Researcher: An asparagine on a helix of the target, dUTP diphosphatase, lies where two helices of this 67-residue minibinder meet the enzyme.

The target sequence is MLSKLHEAIETTSESGYRLGTYFSQVDTKPNPLQIKVKYFADIEPIQKISKGDWIDLRSATDIELKQGEYALIPLGVGMKLPEGYEANPVPRSSTYKNFGIIQTNHFGVIDNSYSGNEDQWHFPALAMRDTVIKKNDRICQFRIQEVMPEVEIVTVENLDAVSRGGIGSTGKA

The binder starts as VSNLTIAEADEALALLQRYMDNDDEDDDSDWDAFEDKMAKAGITEEFEVPGQAVAYVYRLRREKLAQ

This is the structural model for those sequences.
């Protein structure tokens, strides 16, 4: 029995999955990446919950917007992200449903350089209806992603793969 | 003419806040209760989003306090 476990460990040193299975719970928890957060307002602390991949962000202030009004809504946070990561603030599924606002840049990008002591995050909102947003209302969410690897862009005259054709190109009856 | 009292406006705002804080997207019970409260007060204003309703109730509340 013990020798078979020893062989399994040797074999799986080339496959981390089997090693993790062998050592169960104590060995399965790598150290998490850290996001350092500074709060610019007295809001509920943000938390990563196990339910989903996205972390909710809150309005730092009460704000009333008229239909058609644009505002940079302060989110009361600034962050230092792990090296090699960026953050992507986006609306929640409920952002328009609850507040009638849209995010004007469509997909937020906070790169790692936006990490100074005065670099507060904002939500660029266009109000499609008169609305009131309260401090601590969850108006958007974010996750972090690894930055694009080094790439070389190479111009070619032709692509190598056989064309699958465009819409309607197969024309089958 | 049945308008909201200050207490009723505060109750309506609490219902709207609970609805917006509820992560269960299929649970409309607080929204339905808010609509029932508005209807019983004779309010026919239609709301497309809760933030709009919050703005409306705050306006009524401010007007009531100014009386």
């Amino acid at each position: 029995m013990l020798s078979k476990l020893h062989e399994a460990i040797e074999t799986t040193s080339e496959s981390g999955y089997r090693l993790g299975t062998y050592f169960s719970q104590v060995d399965t928890k790598p150290n998490p990446l850290q996001i350092k957060v500074k709060y610019f307002a007295d809001i509920e602390p943000i938390q990563k919950i196990s339910k989903g991949d996205w972390i909710d962000l809150r309005s730092a202030t009460d704000i009333e917007l008229k239909q058609g009004e644009y505002a940079l809504i302060p989110l009361g946070v600034g962050m230092k992200l792990p090296e090699g990561y960026e953050a992507n603030p986006v609306p929640r599924s409920s952002t328009y449903k609850n507040f009638g606002i849209i995010q004007t840049n469509h997909f937020g990008v906070i790169d790692n350089s936006y990490s100074g002591n005065e670099d507060q995050w904002h939500f660029p909102a266009l109000a499609m209806r008169d609305t009131v947003i309260k401090k601590n209302d969850r108006i958007c969410q974010f996750r972090i992603q690894e930055v694009m690897p080094e790439v070389e862009i190479v111009t070619v005259e032709n692509l190598d793969a056989v064309s699958r054709g465009g819409i309607g190109s197969t024309g089958k009856a | 003419v049945s308008n909201l009292t200050i207490a009723e406006a505060d109750e309506a705002l609490a219902l709207l806040q609970r609805y917006m804080d509820n992560d269960d997207e299929d649970d409309d019970s607080d929204w339905d209760a808010f609509e029932d409260k508005m209807a019983k007060a004779g309010i026919t204003e239609e709301f497309e989003v809760p933030g709009q309703a919050v703005a409306y109730v705050y306006r009524l509340r401010r007007e009531k306090l100014a009386q």

What surrounds that asparagine?

Modeller: It is target N98. Every structure here is modelled, and each effect on binding is a prediction from scoring those models, not a measurement. Binder M20, P50 and G51 gather around N98, with G51 hydrogen-bonding backbone to backbone with both N98 and V132. Along binder helix 3, V54, A55 and Y58 rest on target V132. In the binder's loops, D23 forms salt bridges with target R92 and R138, and E48 with target R129.

Researcher: What does R62Y do, in helix 3 of the binder?

Modeller: It scores far below the starting design. R62 only grazes target E64, yet with tyrosine there the binder cannot be placed reliably. So faint a contact does not explain the loss.

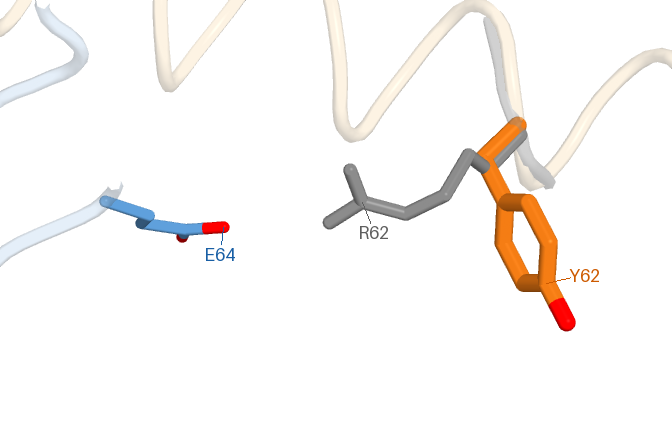
R62Y overlaid on the earlier pose near target E64, with the old side chain gray, the new one orange and target residues blue. Only one of the repeated predictions is pictured each time, with dashes for its possible hydrogen bonds; only those that persist from model to model count as bonds in the text.

Researcher: And M20S/G51R, in helices 1 and 3?

Modeller: The pair is predicted to weaken binding greatly, and no dependable pose emerges. M20 lies against target N98 and F99, a surface serine is probably too small to cover. Arginine may also crowd the close backbone approach that G51 allows. Either change could be responsible.

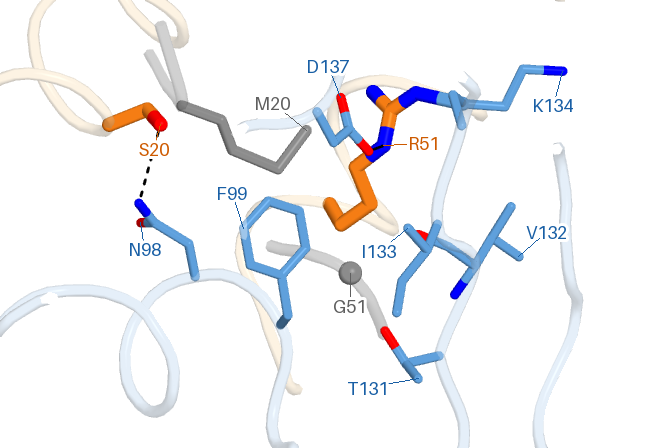
M20S/G51R with target N98, F99, V132, D137 and their neighbours.

Researcher: What about E48F, in the loop before helix 3?

Modeller: It scores below the start. E48 both leans on target R129 and pairs with its charge. Phenylalanine could offer packing but no salt bridge, which may be why the binder's placement becomes uncertain.

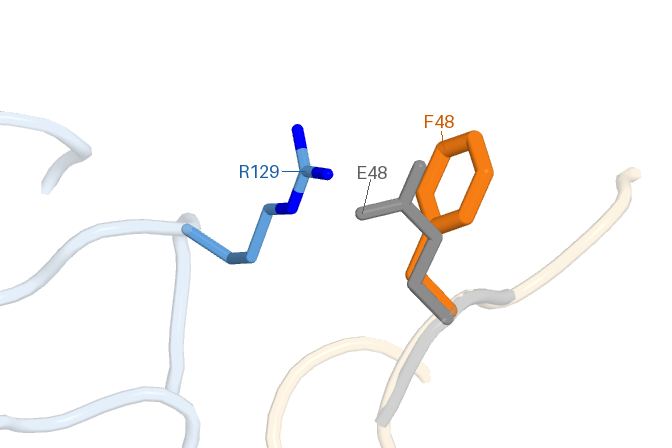
E48F beside target R129.

Researcher: How does Y58E fare, in helix 3?

Modeller: It scores above the start and becomes the current lead. Tyrosine touches target V132 and hydrogen-bonds to K134, whereas glutamate makes a salt bridge with that lysine, plausibly a better match for its charge. The binder also shifts: its Y19 gains a backbone hydrogen bond to target K97, and its V49 reaches F99 and T131. Binder Q17 loses its bond to target D137, and D21 and D23 lose bonds to R138, so the gain may not be purely local.

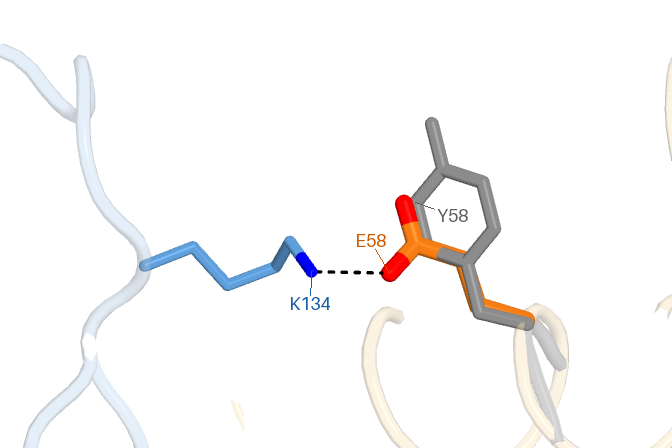
Y58E and target K134, with the old binder overlaid on the new pose.

Researcher: With E58 in place, what comes of E25L?

Modeller: It is predicted to strengthen binding and is kept. This loop glutamate only skims target S93 and S94, while leucine settles against K97, presumably using the hydrocarbon stretch of the lysine. Binder N22 also picks up a backbone hydrogen bond to K97.

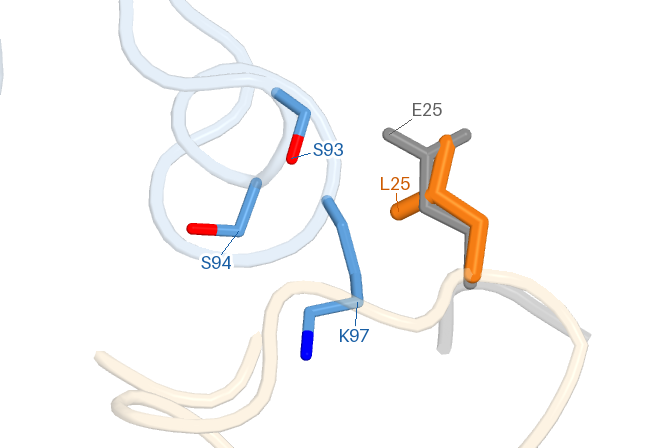
E25L with target S93, S94 and K97.

Researcher: And M20I/P50A, both next to target N98?

Modeller: This variant scores above the current lead, so both changes carry forward. I20 keeps methionine's contacts with target N98 and F99, though not its backbone bond to R92. A50 still touches N98 and adds backbone-to-backbone hydrogen bonds with K97 and N98. Alanine has the amide hydrogen that proline lacks, an attractive explanation, but neither change is tested alone. Elsewhere, binder Q17 regains target D137, while binder D21 loses a salt bridge to R138 and N22 its bond to K97.

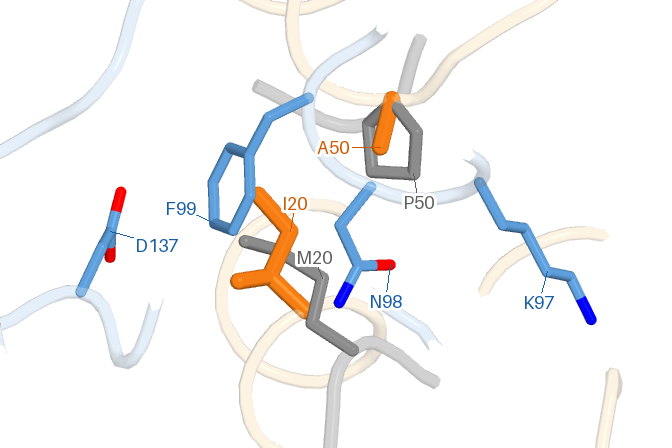
M20I/P50A with target K97, N98, F99 and D137.

Researcher: What happens with I20Y/A50S at the same positions?

Modeller: That scores far below the current lead. Y20 retains the contacts with target N98 and F99 and extends to D137. S50 keeps the backbone pairing with K97, but trades its packing and backbone pairing with N98 for a different hydrogen bond. Nearby bonds rearrange too. A bulky ring or a buried hydroxyl may fit poorly here, but their effects cannot be separated.

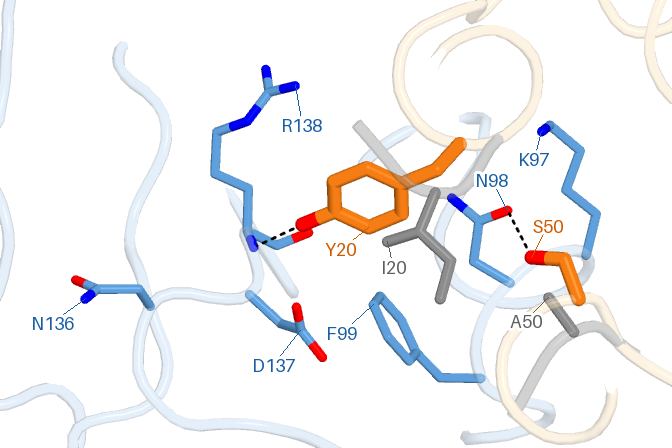
I20Y/A50S with target K97, N98, F99, N136, D137 and R138.

Researcher: What about D21N, in helix 1?

Modeller: It scores about level with the current lead, so D21 stays. Asparagine removes a negative charge near target D137 and preserves the backbone hydrogen bond to R138. That repulsion apparently costs little, or is offset by attraction to the arginine.

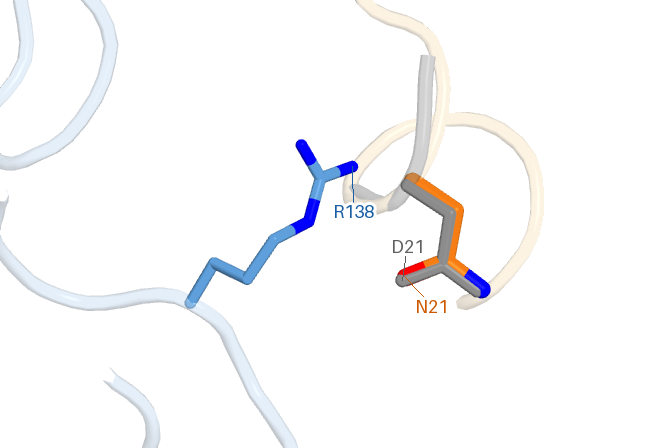
D21N beside target R138.

Researcher: And A50L/G51K, at the start of helix 3?

Modeller: Binding is predicted to weaken sharply, with no trustworthy pose. A50 and G51 between them bond to the backbone of target K97, N98 and V132. Larger side chains probably hold the two main chains apart, although neither change is isolated.

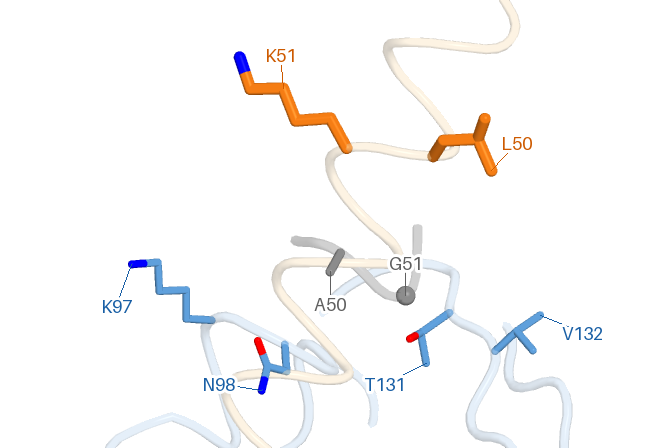
A50L/G51K overlaid on the earlier pose, with target K97, N98, T131 and V132.

Researcher: What does Q52R do, one residue along?

Modeller: It scores far below the current lead and leaves the pose unresolved. Q52 merely brushes target D130 and T131, so there is little contact to lose. Arginine might instead be repelled by nearby target R129.

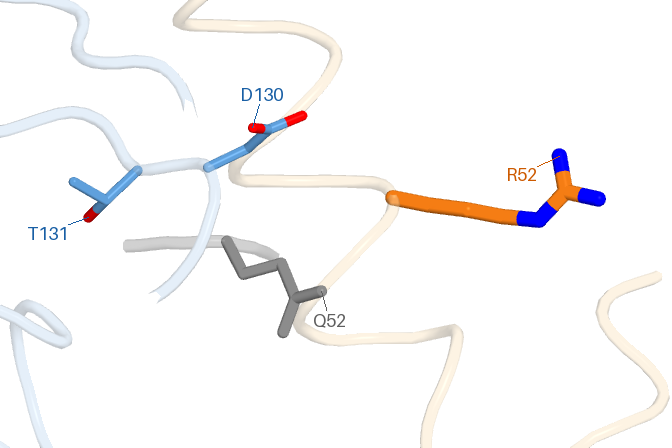
Q52R overlaid on the earlier pose, with target D130 and T131.

Researcher: How about A55S/E58D, further up that helix?

Modeller: Together they are predicted to weaken binding considerably. A55 sits against target V132 and E58 pairs with K134, but in the variant the binder shifts and neither position holds a stable contact. Serine may suit the valine less well, or aspartate may be too short to reach the lysine.

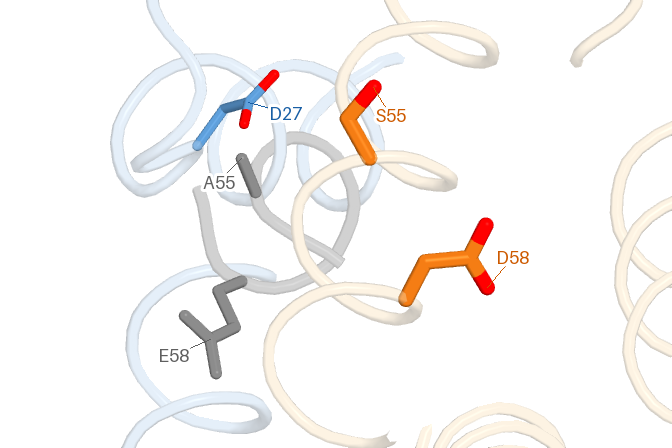
A55S/E58D and target D27, with the old binder overlaid on the new pose.

Researcher: Back in the loop, what about E48M?

Modeller: It scores far below the current lead, and the binder has no clear placement. Methionine is long and flexible like glutamate but cannot form the salt bridge with target R129. Taken with E48F, this suggests that the charge matters at this position.

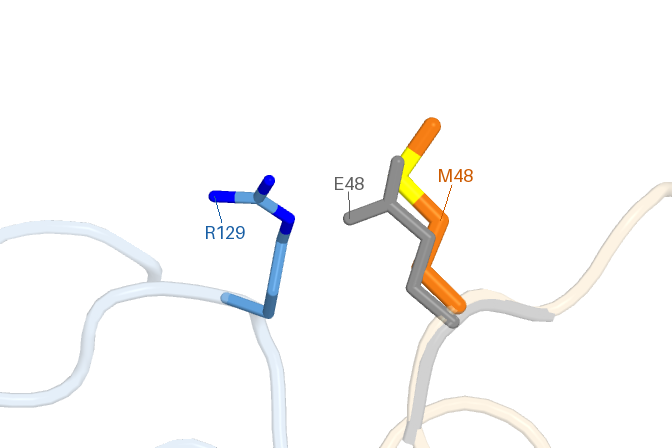
E48M overlaid on the earlier pose, beside target R129.

Researcher: And A7E, in helix 1?

Modeller: It is predicted to weaken binding greatly. A7 has no lasting contact with the target, so the interface does not explain why the variant lacks a reliable pose. An effect on the binder's own fold is one possibility.

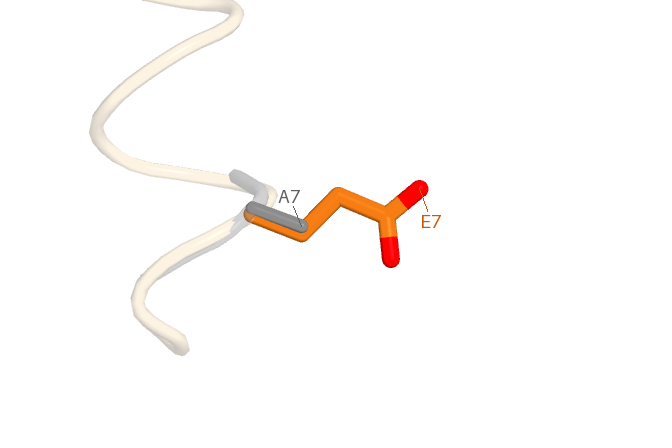
A7E overlaid on the earlier pose, with no target residue near enough to draw.

Researcher: What comes of D28Q/E58W?

Modeller: The variant scores far below the current lead, without a convincing pose. Binder D28, in a loop, does not consistently touch the target, whereas E58 pairs with target K134. Replacing that salt bridge with a bulky neutral ring is the likelier cause, though D28Q may contribute.

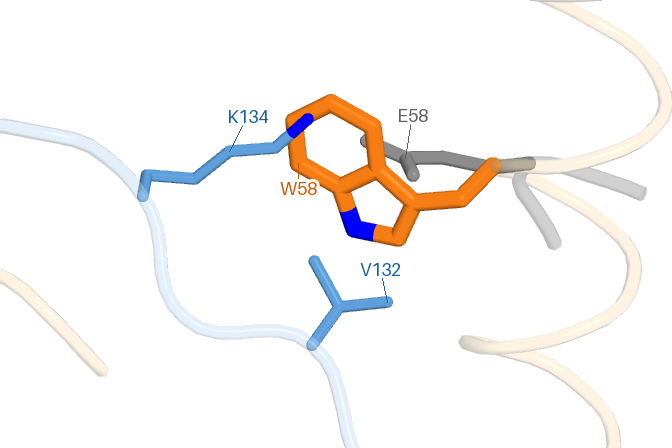
E58W overlaid on the earlier pose, with target V132 and K134.

Researcher: And E48M/Q52M?

Modeller: It scores far below the current lead, and its placement is uncertain. The salt bridge from E48 to target R129 is no longer possible, and methionine in place of the lightly engaged Q52 does not compensate. Since E48M alone already brings a large loss, this says little about Q52M.

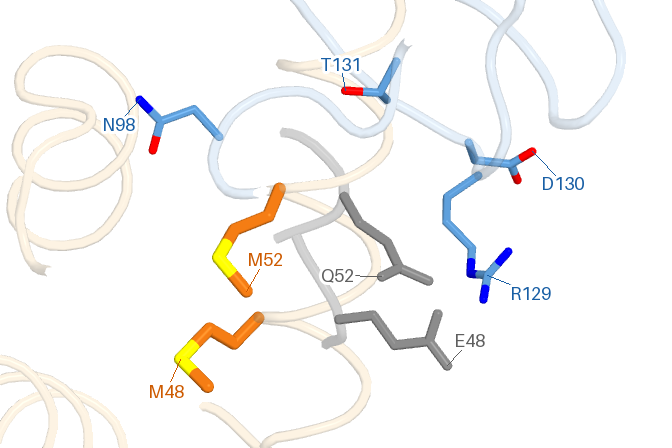
E48M/Q52M overlaid on the earlier pose, with target N98, R129, D130 and T131.

Researcher: What does Q52E do?

Modeller: It is predicted to strengthen binding and becomes the current lead. Where glutamine only grazes target D130 and T131, glutamate lies against R129. No salt bridge is modelled for it, but attraction to that arginine would fit both this gain and the loss with Q52R.

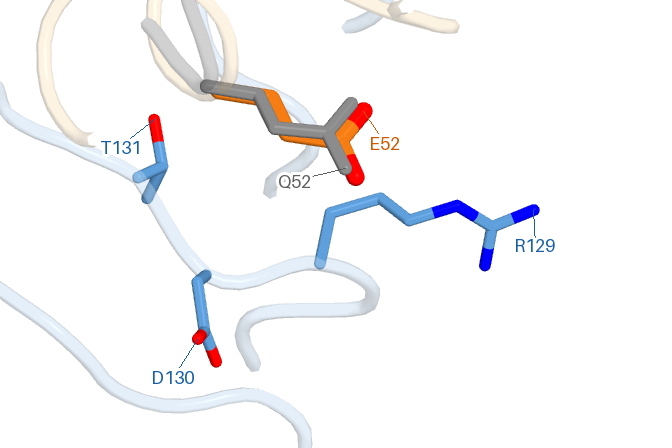
Q52E with target R129, D130 and T131.

Researcher: Which design comes out best overall?

Modeller: The one carrying M20I/E25L/P50A/Q52E/Y58E. It scores far above the start, and its interface is predicted with confidence.

Its sequence is VSNLTIAEADEALALLQRYIDNDDLDDDSDWDAFEDKMAKAGITEEFEVAGEAVAYVERLRREKLAQ

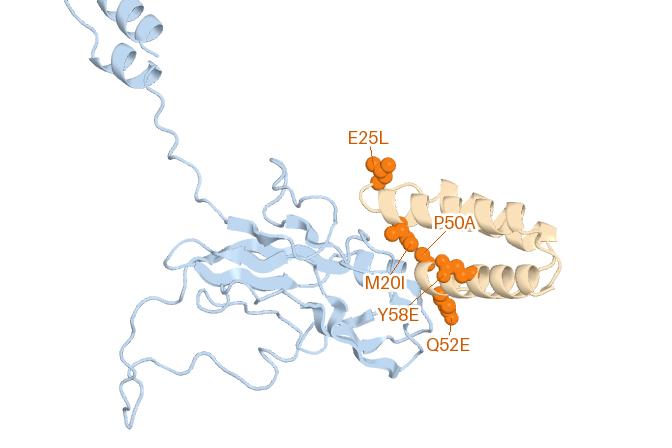
The whole final complex, with the target pale blue, the binder pale orange and side chains that differ from the start as orange spheres.

Researcher: So what does this target want from a binder?

Modeller: The predictions favor a close backbone fit at the centre, with small binder residues A50 and G51 bonding to the main chain of target K97, N98 and V132. Around that they favor nonpolar side chains: I20 against target N98 and F99, V49 against Y96, K97, F99, G100 and R129, and V54 and A55 against V132. Leucine at binder position 25 helps when introduced, though its contact with K97 is not evident in the final model.

At the rim they favor acidic binder residues facing the target's basic ones: E48 and E52 at R129, E58 at K134, and D23, which is never varied, at R92 and R138. They argue against a neutral hydrophobic residue at binder position 48 or arginine at 52. On the weaker evidence of paired changes, avoid bulk at 50 and 51, serine or tyrosine at 20, serine at 50 or 55, and aspartate or tryptophan at 58. Even A7 and R62, with little or no target contact, should not be assumed free to change.